Q: How can an antibody cover a helical surface where a greasy patch lies beside a mix of acidic and basic side chains? The target is an HPt domain-containing protein from unclassified Bacteroidota.

Target: MSFNKKYDLAQLIDAVGTGDDLKRMLGIFAESTPKILASLNDNYINNNLDGVAESAHKLKATIDILKIAELQVVIRKMDRLPTVIENQDDLPQMINTTNTIMNQVISEIQTTYL

Starting Fv: VH: EVQLVESGGGLIQPGGSLRLSCAASGLTVSDSDMSWVRQAPGKGLEWVSVILPGGVTFYADSVKGRFTISRDNSKNTLYLQMNSLRAEDTAVYYCARLGGGKSSWGQGTLVTVSS VL: DIQMTQSPSSLSASVGDRVTITCQASQDIGISLNWYQQKPGKAPKLLIYDATVLQTGVPSRFSGSGSGTDFTFTISSLQPEDIATYYCQQSSFYPATFGQGTRLEIK

Predicted complex (target, then binder):
């Protein structure tokens, strides 16, 4: 079974095993991520850059733990708003990419492990 | 302005229990990667535990099974329950948000484990 | 666990000197490396995150470089107020381990 197309659980499994602890942690990620994405999207729609950065900051830990490589740069760019204001130039694309990939990863985790 | 204020440190005998508190203002504890970091007298920094916004927790091997990180979102407060304390747990304990760019630290609270 | 090894453990330098501290990770951590300054009796203060990014309000004489396993922290022109212990920390995975520290003194 391969876990690494958009995410990679190898390091998490090495840290916590493949039993109930892994399922519990993945369940928490699957429950919290849609709520954080909703906040990210609401802040984006309202042009609240501080809120976008806060929502991105919450997702960064999940992205790094699940090794979602495609989002590592994107999430950090959003996390630095508005301090690095140039990152706003690509914000619509970054929001779309984050939603697409995070929803795919969470769906695959729910199907495979939960 | 973010402020983190630790409390609950003190002198305790080996085998005892202690609960540390970290009252936060200027950030929401449930929205942050909240950590405990400790520093034994004259020594370096040692990461102890984290609780993530979604509630996932991790622990250093040296404290796993003995320490429990938790939070009370209605009080905006982070906790560290320390059980089965040992002399090597003697340290200043810091409450911190360690996320890059948004780092904040408390002043620390001293825990001394001694007979 | 990812081990972080700092070099040197201590160093002494004159005001105006260029100071370099290195940090080596036991495995590839990408750019997930932070640098902290700690003055006696105080909590640590973040100087640099994501290997190279200066925290807001940190003087430009501080810089960081590197990726993967080898990282460098530099003070371009040492000032008297830079007396402190410096720590690297990886944030690639938990436990988010610190290096053992580098104590910097002024000659």
């Amino acid at each position: 079974m391969s876990f690494n197309k958009k995410y990679d659980l190898a390091q998490l499994i090495d840290a916590v095993g493949t039993g109930d602890d892994l399922k519990r942690m993945l369940g928490i990620f699957a429950e919290s991520t849609p709520k954080i994405l909703a906040s990210l999207n609401d802040n984006y729609i309202n042009n609240n850059l501080d809120g976008v950065a806060e929502s991105a900051h919450k997702l960064k830990a999940t992205i790094d733990i699940l090794k979602i490589a495609e989002l590592q740069v994107v999430i950090r760019k959003m996390d630095r708003l508005p301090t690095v204001i140039e990152n706003q130039d690509d914000l619509p694309q970054m929001i779309n990419t984050t939603n697409t990939i995070m929803n795919q990863v969470i769906s695959e985790i729910q199907t495979t492990y939960l | 302005e973010v402020q983190l204020v630790e409390s609950g440190g003190g002198l305790i005998q080996p085998g005892g229990s202690l609960r540390l508190s970290c009252a936060a203002s200027g950030l929401t504890v449930s929205d942050s990667d909240m950590s405990w970091v400790r520093q034994a007298p004259g020594k370096g920094l040692e990461w102890v535990s984290v609780i993530l916004p979604g509630g996932v927790t991790f622990y250093a091997d040296s404290v796993k099974g003995r320490f429990t990180i938790s939070r009370d979102n209605s009080k905006n407060t982070l906790y560290l329950q320390m059980n089965s304390l040992r002399a090597e747990d003697t340290a200043v304990y810091y409450c911190a948000r360690l996320g890059g760019g948004k780092s904040s630290w408390g002043q620390g609270t001293l825990v001394t484990v001694s007979s | 666990d990812i081990q972080m090894t700092q070099s040197p453990s201590s160093l002494s330098a004159s005001v105006g000197d260029r100071v370099t501290i290195t940090c080596q990770a036991s495995q590839d951590i990408g750019i997930s490396l932070n640098w902290y300054q700690q003055k006696p009796g105080k909590a640590p203060k973040l100087l640099i995150y994501d290997a190279t990014v200066l925290q807001t309000g940190v003087p430009s004489r501080f810089s960081g470089s590197g990726s993967g396993t080898d990282f460098t922290f530099t003070i371009s022109s040492l000032q008297p107020e830079d007396i402190a212990t410096y720590y690297c920390q990886q944030s690639s995975f938990y436990p988010a381990t610190f290096g053992q520290g580098t104590r910097l003194e002024i000659k």

A: It has to bury the nonpolar groups without stranding the charges. At the start, heavy CDR-H2 covers target Met25, Ile28 and Phe29, while light Asp50 pairs with target Arg76 and Arg80. All structures and outcomes here are computed predictions, untested by experiment. Numbering is sequential along each chain; binder residues are marked heavy or light, and the rest are the target's.

Q: Would light Ser32Ala with light Ser91Asp improve on the starting design?

A: Yes, a predicted improvement, and this mutant becomes the parent. In CDR-L3, light Ser91 only grazes Asp64, whereas the aspartate makes a salt bridge and a backbone hydrogen bond to Arg76. Light Ala32 makes little contact, but the nearby backbone gains hydrogen bonds to Gln72. Charge pairing plausibly helps, though neither mutation is isolated.

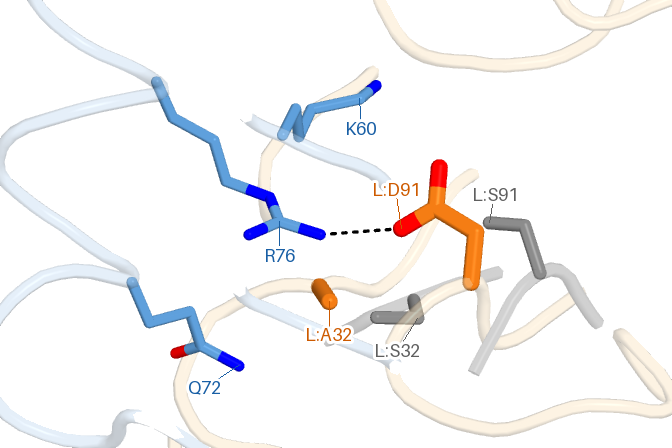
Light Ser91Asp and Ser32Ala near target Lys60, Gln72 and Arg76, with old side chains gray, new ones orange and target residues blue. These views use one predicted model apiece and draw its polar contacts as dashes; the text counts only contacts that most of the models share.

Q: With heavy Pro53Phe and heavy Gly101Arg, is the complex more or less stable?

A: More stable, as modelled, so both carry forward. Neither old residue holds a steady contact. Now heavy Phe53 in CDR-H2 rests against Ile36, and heavy Arg101 in CDR-H3 engages the charge and backbone of Asp79. Either could account for the gain.

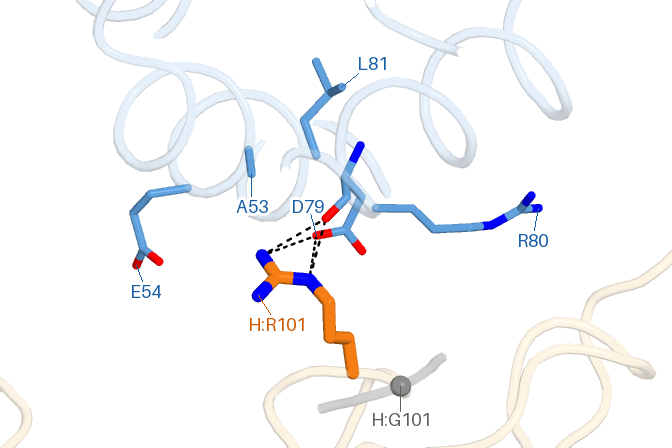
Heavy Gly101Arg near target Glu54, Asp79 and Arg80.

Q: Do light Asp91Gly and light Phe93Leu compromise binding?

A: Yes, predicted binding suffers badly, and the parent stays. Glycine gives up the aspartate's salt bridge, which in this parent is to Lys60. Light Phe93 lies against Gln11, Leu12 and Ile65, while leucine reaches Gln11 and Lys67, leaving both hydrophobic partners. The two losses may compound.

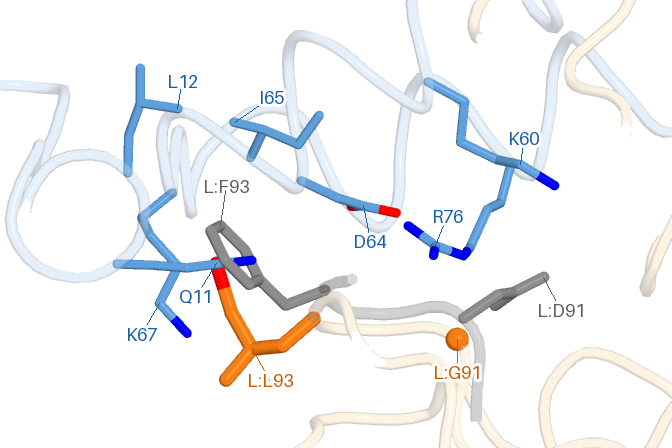
Light Asp91Gly and Phe93Leu among target Gln11, Leu12, Lys60 and Ile65.

Q: What is the verdict on light Ser92Arg with light Tyr94Ile?

A: Detrimental in the prediction, so neither is kept. Arginine trades the serine's hydrogen bond to Lys67 for contact with Gln72. Light Ile94 bonds to Gln11 through its backbone but lacks the tyrosine's contact with Ile65. Between them, light Phe93 loses Leu12 and Ile65, suggesting that CDR-L3 sits less snugly.

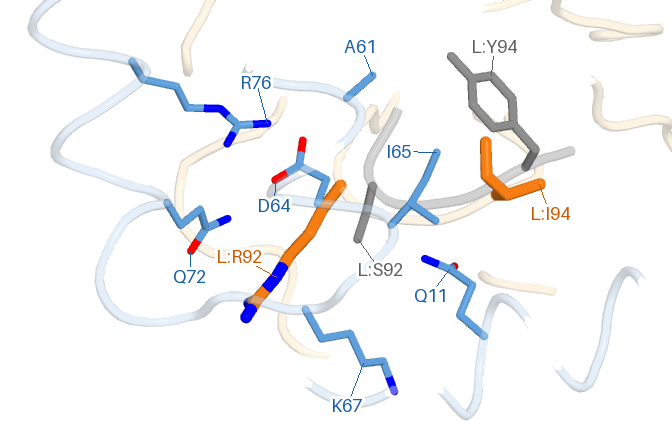
Light Ser92Arg and Tyr94Ile with target Gln11, Ile65, Lys67 and Gln72.

Q: Is binding lower or higher after heavy Arg101Asp and light Asp50Trp?

A: Lower, by prediction, and the parent stands. In CDR-L2, tryptophan spreads over Lys60, Arg76, Asp79 and Arg80 but forfeits the salt bridges to both arginines. Heavy Asp101 puts a like charge beside Asp79, and heavy Lys102 loses its pairing with Glu54. Extra surface apparently cannot repay the lost charge pairs.

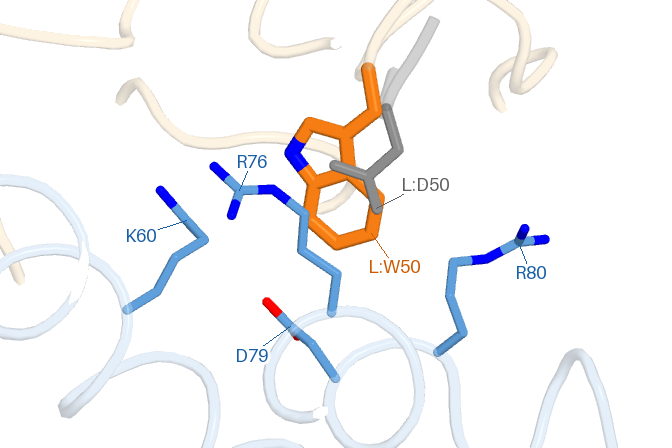
Light Asp50Trp beside target Lys60, Arg76, Asp79 and Arg80.

Q: Would swapping in heavy Phe58Tyr and light Phe93Leu improve the parent?

A: No, a large predicted setback, so both are dropped. Heavy Phe58 touches Leu12, Met25 and Ile65; tyrosine keeps only Ile65 and adds Ala15, perhaps because its hydroxyl suits that greasy spot poorly. Light Leu93 retains just Gln11, so both positions let go of Leu12.

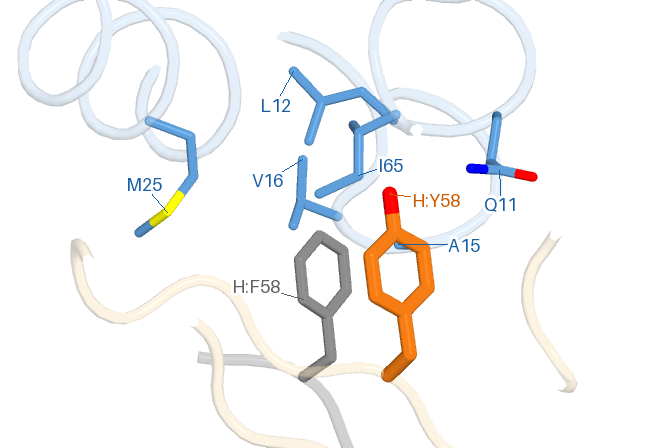
Heavy Phe58Tyr among target Leu12, Ala15, Met25 and Ile65.

Q: If heavy Asp33Thr and heavy Gly99Asn go in, is the complex more or less stable?

A: About equally stable in the model, and the parent is retained. Heavy position 33, in CDR-H1, goes from brushing Ala61 to no steady contact. Heavy Asn99 hydrogen-bonds to His57 and Lys60, which glycine hardly reaches. Those bonds may only repay the cost of taking polar groups out of water.

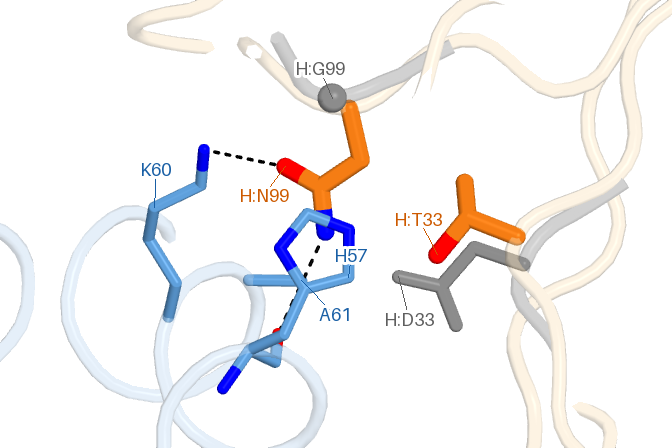
Heavy Gly99Asn and Asp33Thr near target His57, Lys60 and Ala61.

Q: Tell me if heavy Asp31Ser with light Phe93Leu compromises binding.

A: Yes, it is expected to, and the mutant is set aside. Serine cannot keep the aspartate's salt bridge to Lys58, and leucine again loses Leu12 and Ile65. All three mutants so far with light Leu93 fare worse, which casts suspicion on it, though it never appears alone.

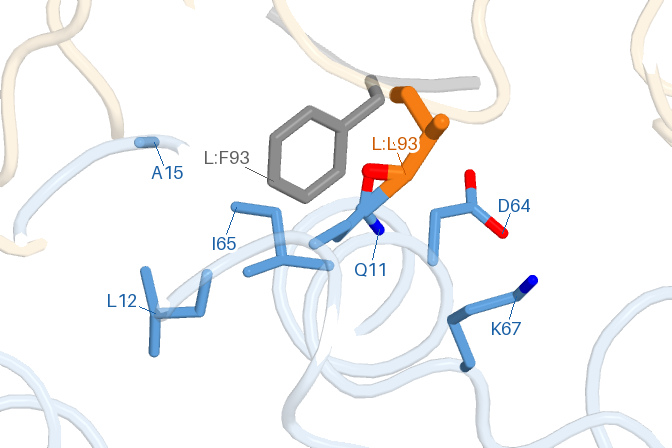
Light Phe93Leu beside target Gln11, Leu12 and Ile65.

Q: Your verdict on heavy Val56Arg with light Phe93Trp?

A: Strongly detrimental, as computed, so the parent stays. Arginine keeps the valine's neighbors, Met25, Ile28 and Phe29, but probably pays for bringing a charge among them. Tryptophan hydrogen-bonds to Gln11 yet loses the phenylalanine's hold on Leu12 and Ile65.

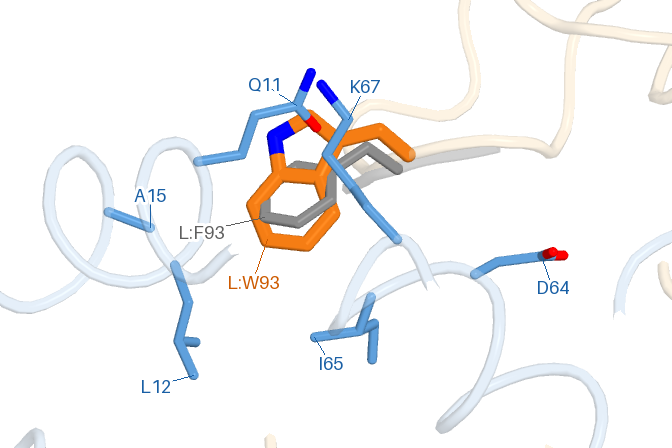
Light Phe93Trp with target Gln11, Leu12 and Ile65.

Q: Is binding lower or higher with heavy Gly54Leu and light Ser92Ile?

A: Predicted binding is higher, and this is the new parent. Where glycine only skims Ile28, heavy Leu54 settles against Ile28, Phe29 and Ser32. Light Ile92 exchanges the Lys67 hydrogen bond for packing against Asp64 and Gln72. Added burial is a likely reason, even though heavy Leu52 loses Phe29 and heavy Phe53 loses Ile36.

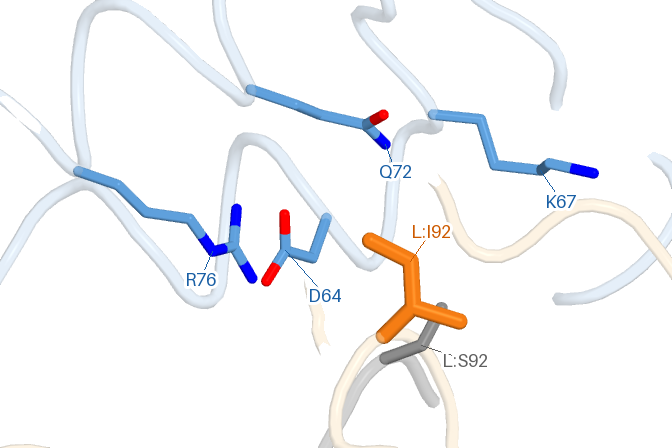
Light Ser92Ile near target Asp64, Lys67 and Gln72.

Q: Would the mutant with heavy Asp31Glu and light Phe93Gln be an improvement?

A: No, the prediction is a lateral change, and neither is adopted. Either acid at heavy position 31 scarcely reaches Lys58. Glutamine keeps Gln11, loses Leu12 and Ile65, and hydrogen-bonds to Lys67. That bond may compensate, so the ring is not indispensable in this parent.

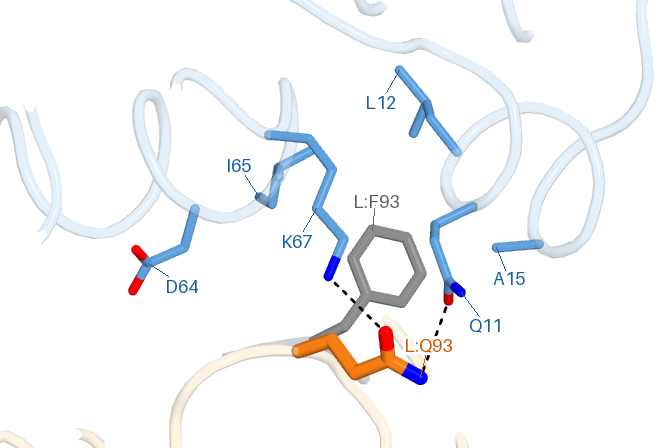
Light Phe93Gln among target Gln11, Leu12, Ile65 and Lys67.

Q: Do heavy Leu52Phe and light Ile92Asp make the complex more or less stable?

A: Less stable in the model, so the parent holds. Phenylalanine adds Ile65 to the leucine's contact with Ala61. Aspartate leaves Asp64 and Gln72 to form salt bridges with Arg76 and Arg80. However, the binder shifts: heavy Leu54 loses Phe29 and Ser32, and heavy Val56 loses Ile28. The new pairs may come at the expense of hydrophobic fit.

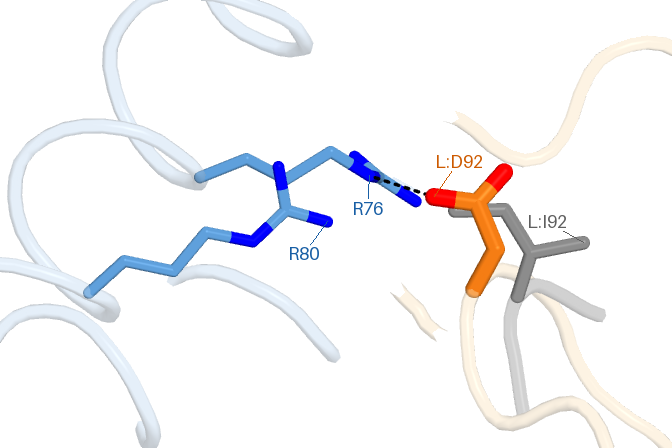
Light Ile92Asp near target Arg76 and Arg80, with the old binder laid onto the new pose.

Q: Is binding compromised by heavy Leu54Tyr and heavy Arg101Thr?

A: No, predicted binding is intact, and the parent is unchanged. Tyrosine still covers Ile28 and Phe29, replacing the Ser32 contact with a hydrogen bond to Thr62. Threonine loses the arginine's whole grip on Asp79, so that grip is either worth little or offset here.

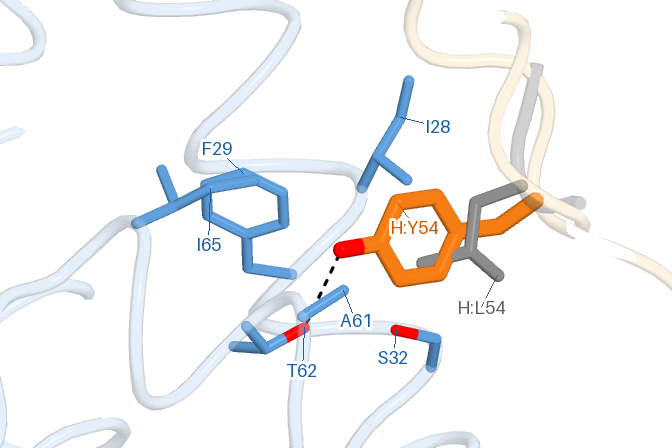
Heavy Leu54Tyr with target Ile28, Phe29, Ser32 and Thr62.

Q: And the verdict on heavy Arg101Asp with light Asp91Glu?

A: Neutral, by prediction, and neither carries forward. Heavy Asp101 leaves Asp79 and just brushes Thr83, light Glu91 loses the salt bridge to Arg76, and heavy Lys102 parts from Glu54. The contacts do not explain this tolerance. It does hint that light Asp50Trp is the costlier half of the earlier mutant containing heavy Asp101.

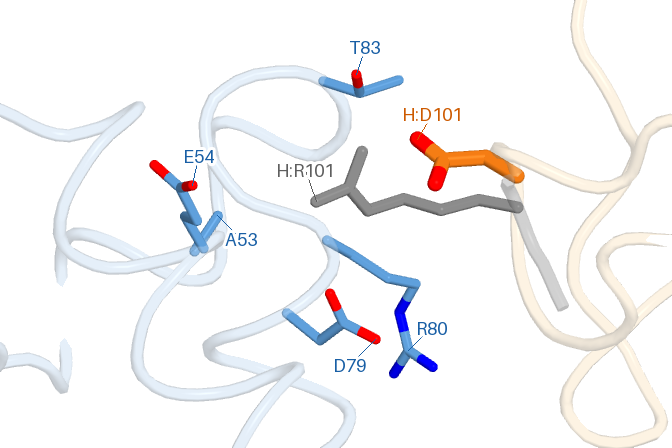
Heavy Arg101Asp near target Glu54, Asp79 and Thr83.

Q: After heavy Lys102Gly and light Tyr49Arg, is binding lower or higher?

A: Much lower, as modelled, so both are discarded. Glycine removes the lysine's salt bridge to Glu54 and its packing against His57. In the framework, light Arg49 keeps the tyrosine's Arg80 contact and pairs with Asp79, while heavy Arg101 switches from Asp79 to target Asp50. Heavy Val56 and heavy Phe58 also lose hydrophobic contacts, suggesting that the disturbance spreads.

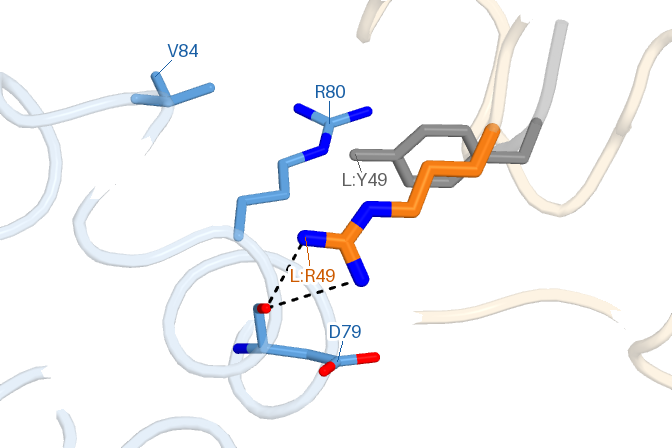
Light Tyr49Arg beside target Asp79, Arg80 and Val84.

Q: Would light Asp91Gly with light Ile92Thr improve the parent?

A: No, a large predicted setback, and the parent stays. Glycine loses the salt bridge to Arg76, and threonine only grazes Asp64 and Gln72, where isoleucine packs. Since glutamate is tolerated at light position 91 without that bridge, glycine may do harm by loosening the loop or removing negative charge.

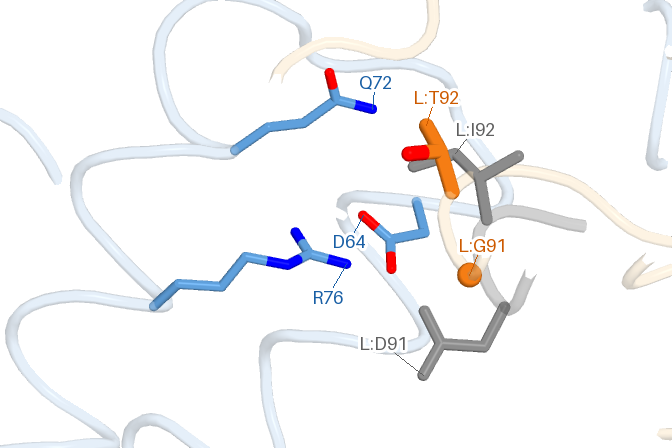
Light Ile92Thr and Asp91Gly with target Asp64, Gln72 and Arg76.

Q: Which design comes out best?

A: The current parent, predicted to be far better than the start. It carries heavy Pro53Phe, Gly54Leu and Gly101Arg, and light Ser32Ala, Ser91Asp and Ser92Ile.

Final Fv: VH: EVQLVESGGGLIQPGGSLRLSCAASGLTVSDSDMSWVRQAPGKGLEWVSVILFLGVTFYADSVKGRFTISRDNSKNTLYLQMNSLRAEDTAVYYCARLGGRKSSWGQGTLVTVSS VL: DIQMTQSPSSLSASVGDRVTITCQASQDIGIALNWYQQKPGKAPKLLIYDATVLQTGVPSRFSGSGSGTDFTFTISSLQPEDIATYYCQQDIFYPATFGQGTRLEIK

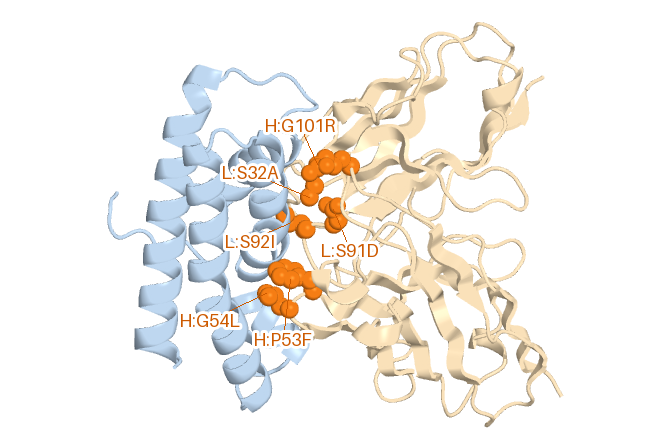
The whole final complex, with the target pale blue, the binder pale orange and side chains that differ from the start as orange spheres.

Q: What does this target want from a binder?

A: The predictions favor uncharged, largely hydrophobic cover for the greasy patch: leucine or tyrosine at heavy 54 over Ile28 and Phe29, heavy Val56 against Met25 and Ile28, and heavy Phe58, light Phe93 and light Tyr94 around Ile65. Light Ile92 suits the surface at Asp64 and Gln72.

On the charged side, they favor light Asp50 facing Arg76 and Arg80, an acid at light 91, and heavy Lys102 by Glu54 and His57. Heavy 101 is more forgiving, and light 93 can accept glutamine.

Because mutations come in pairs, individual blame is an inference. Still, the predictions argue against glycine at light 91 or heavy 102, leucine or tryptophan at light 93, arginine at heavy 56, tryptophan at light 50, and new salt bridges that cost hydrophobic packing.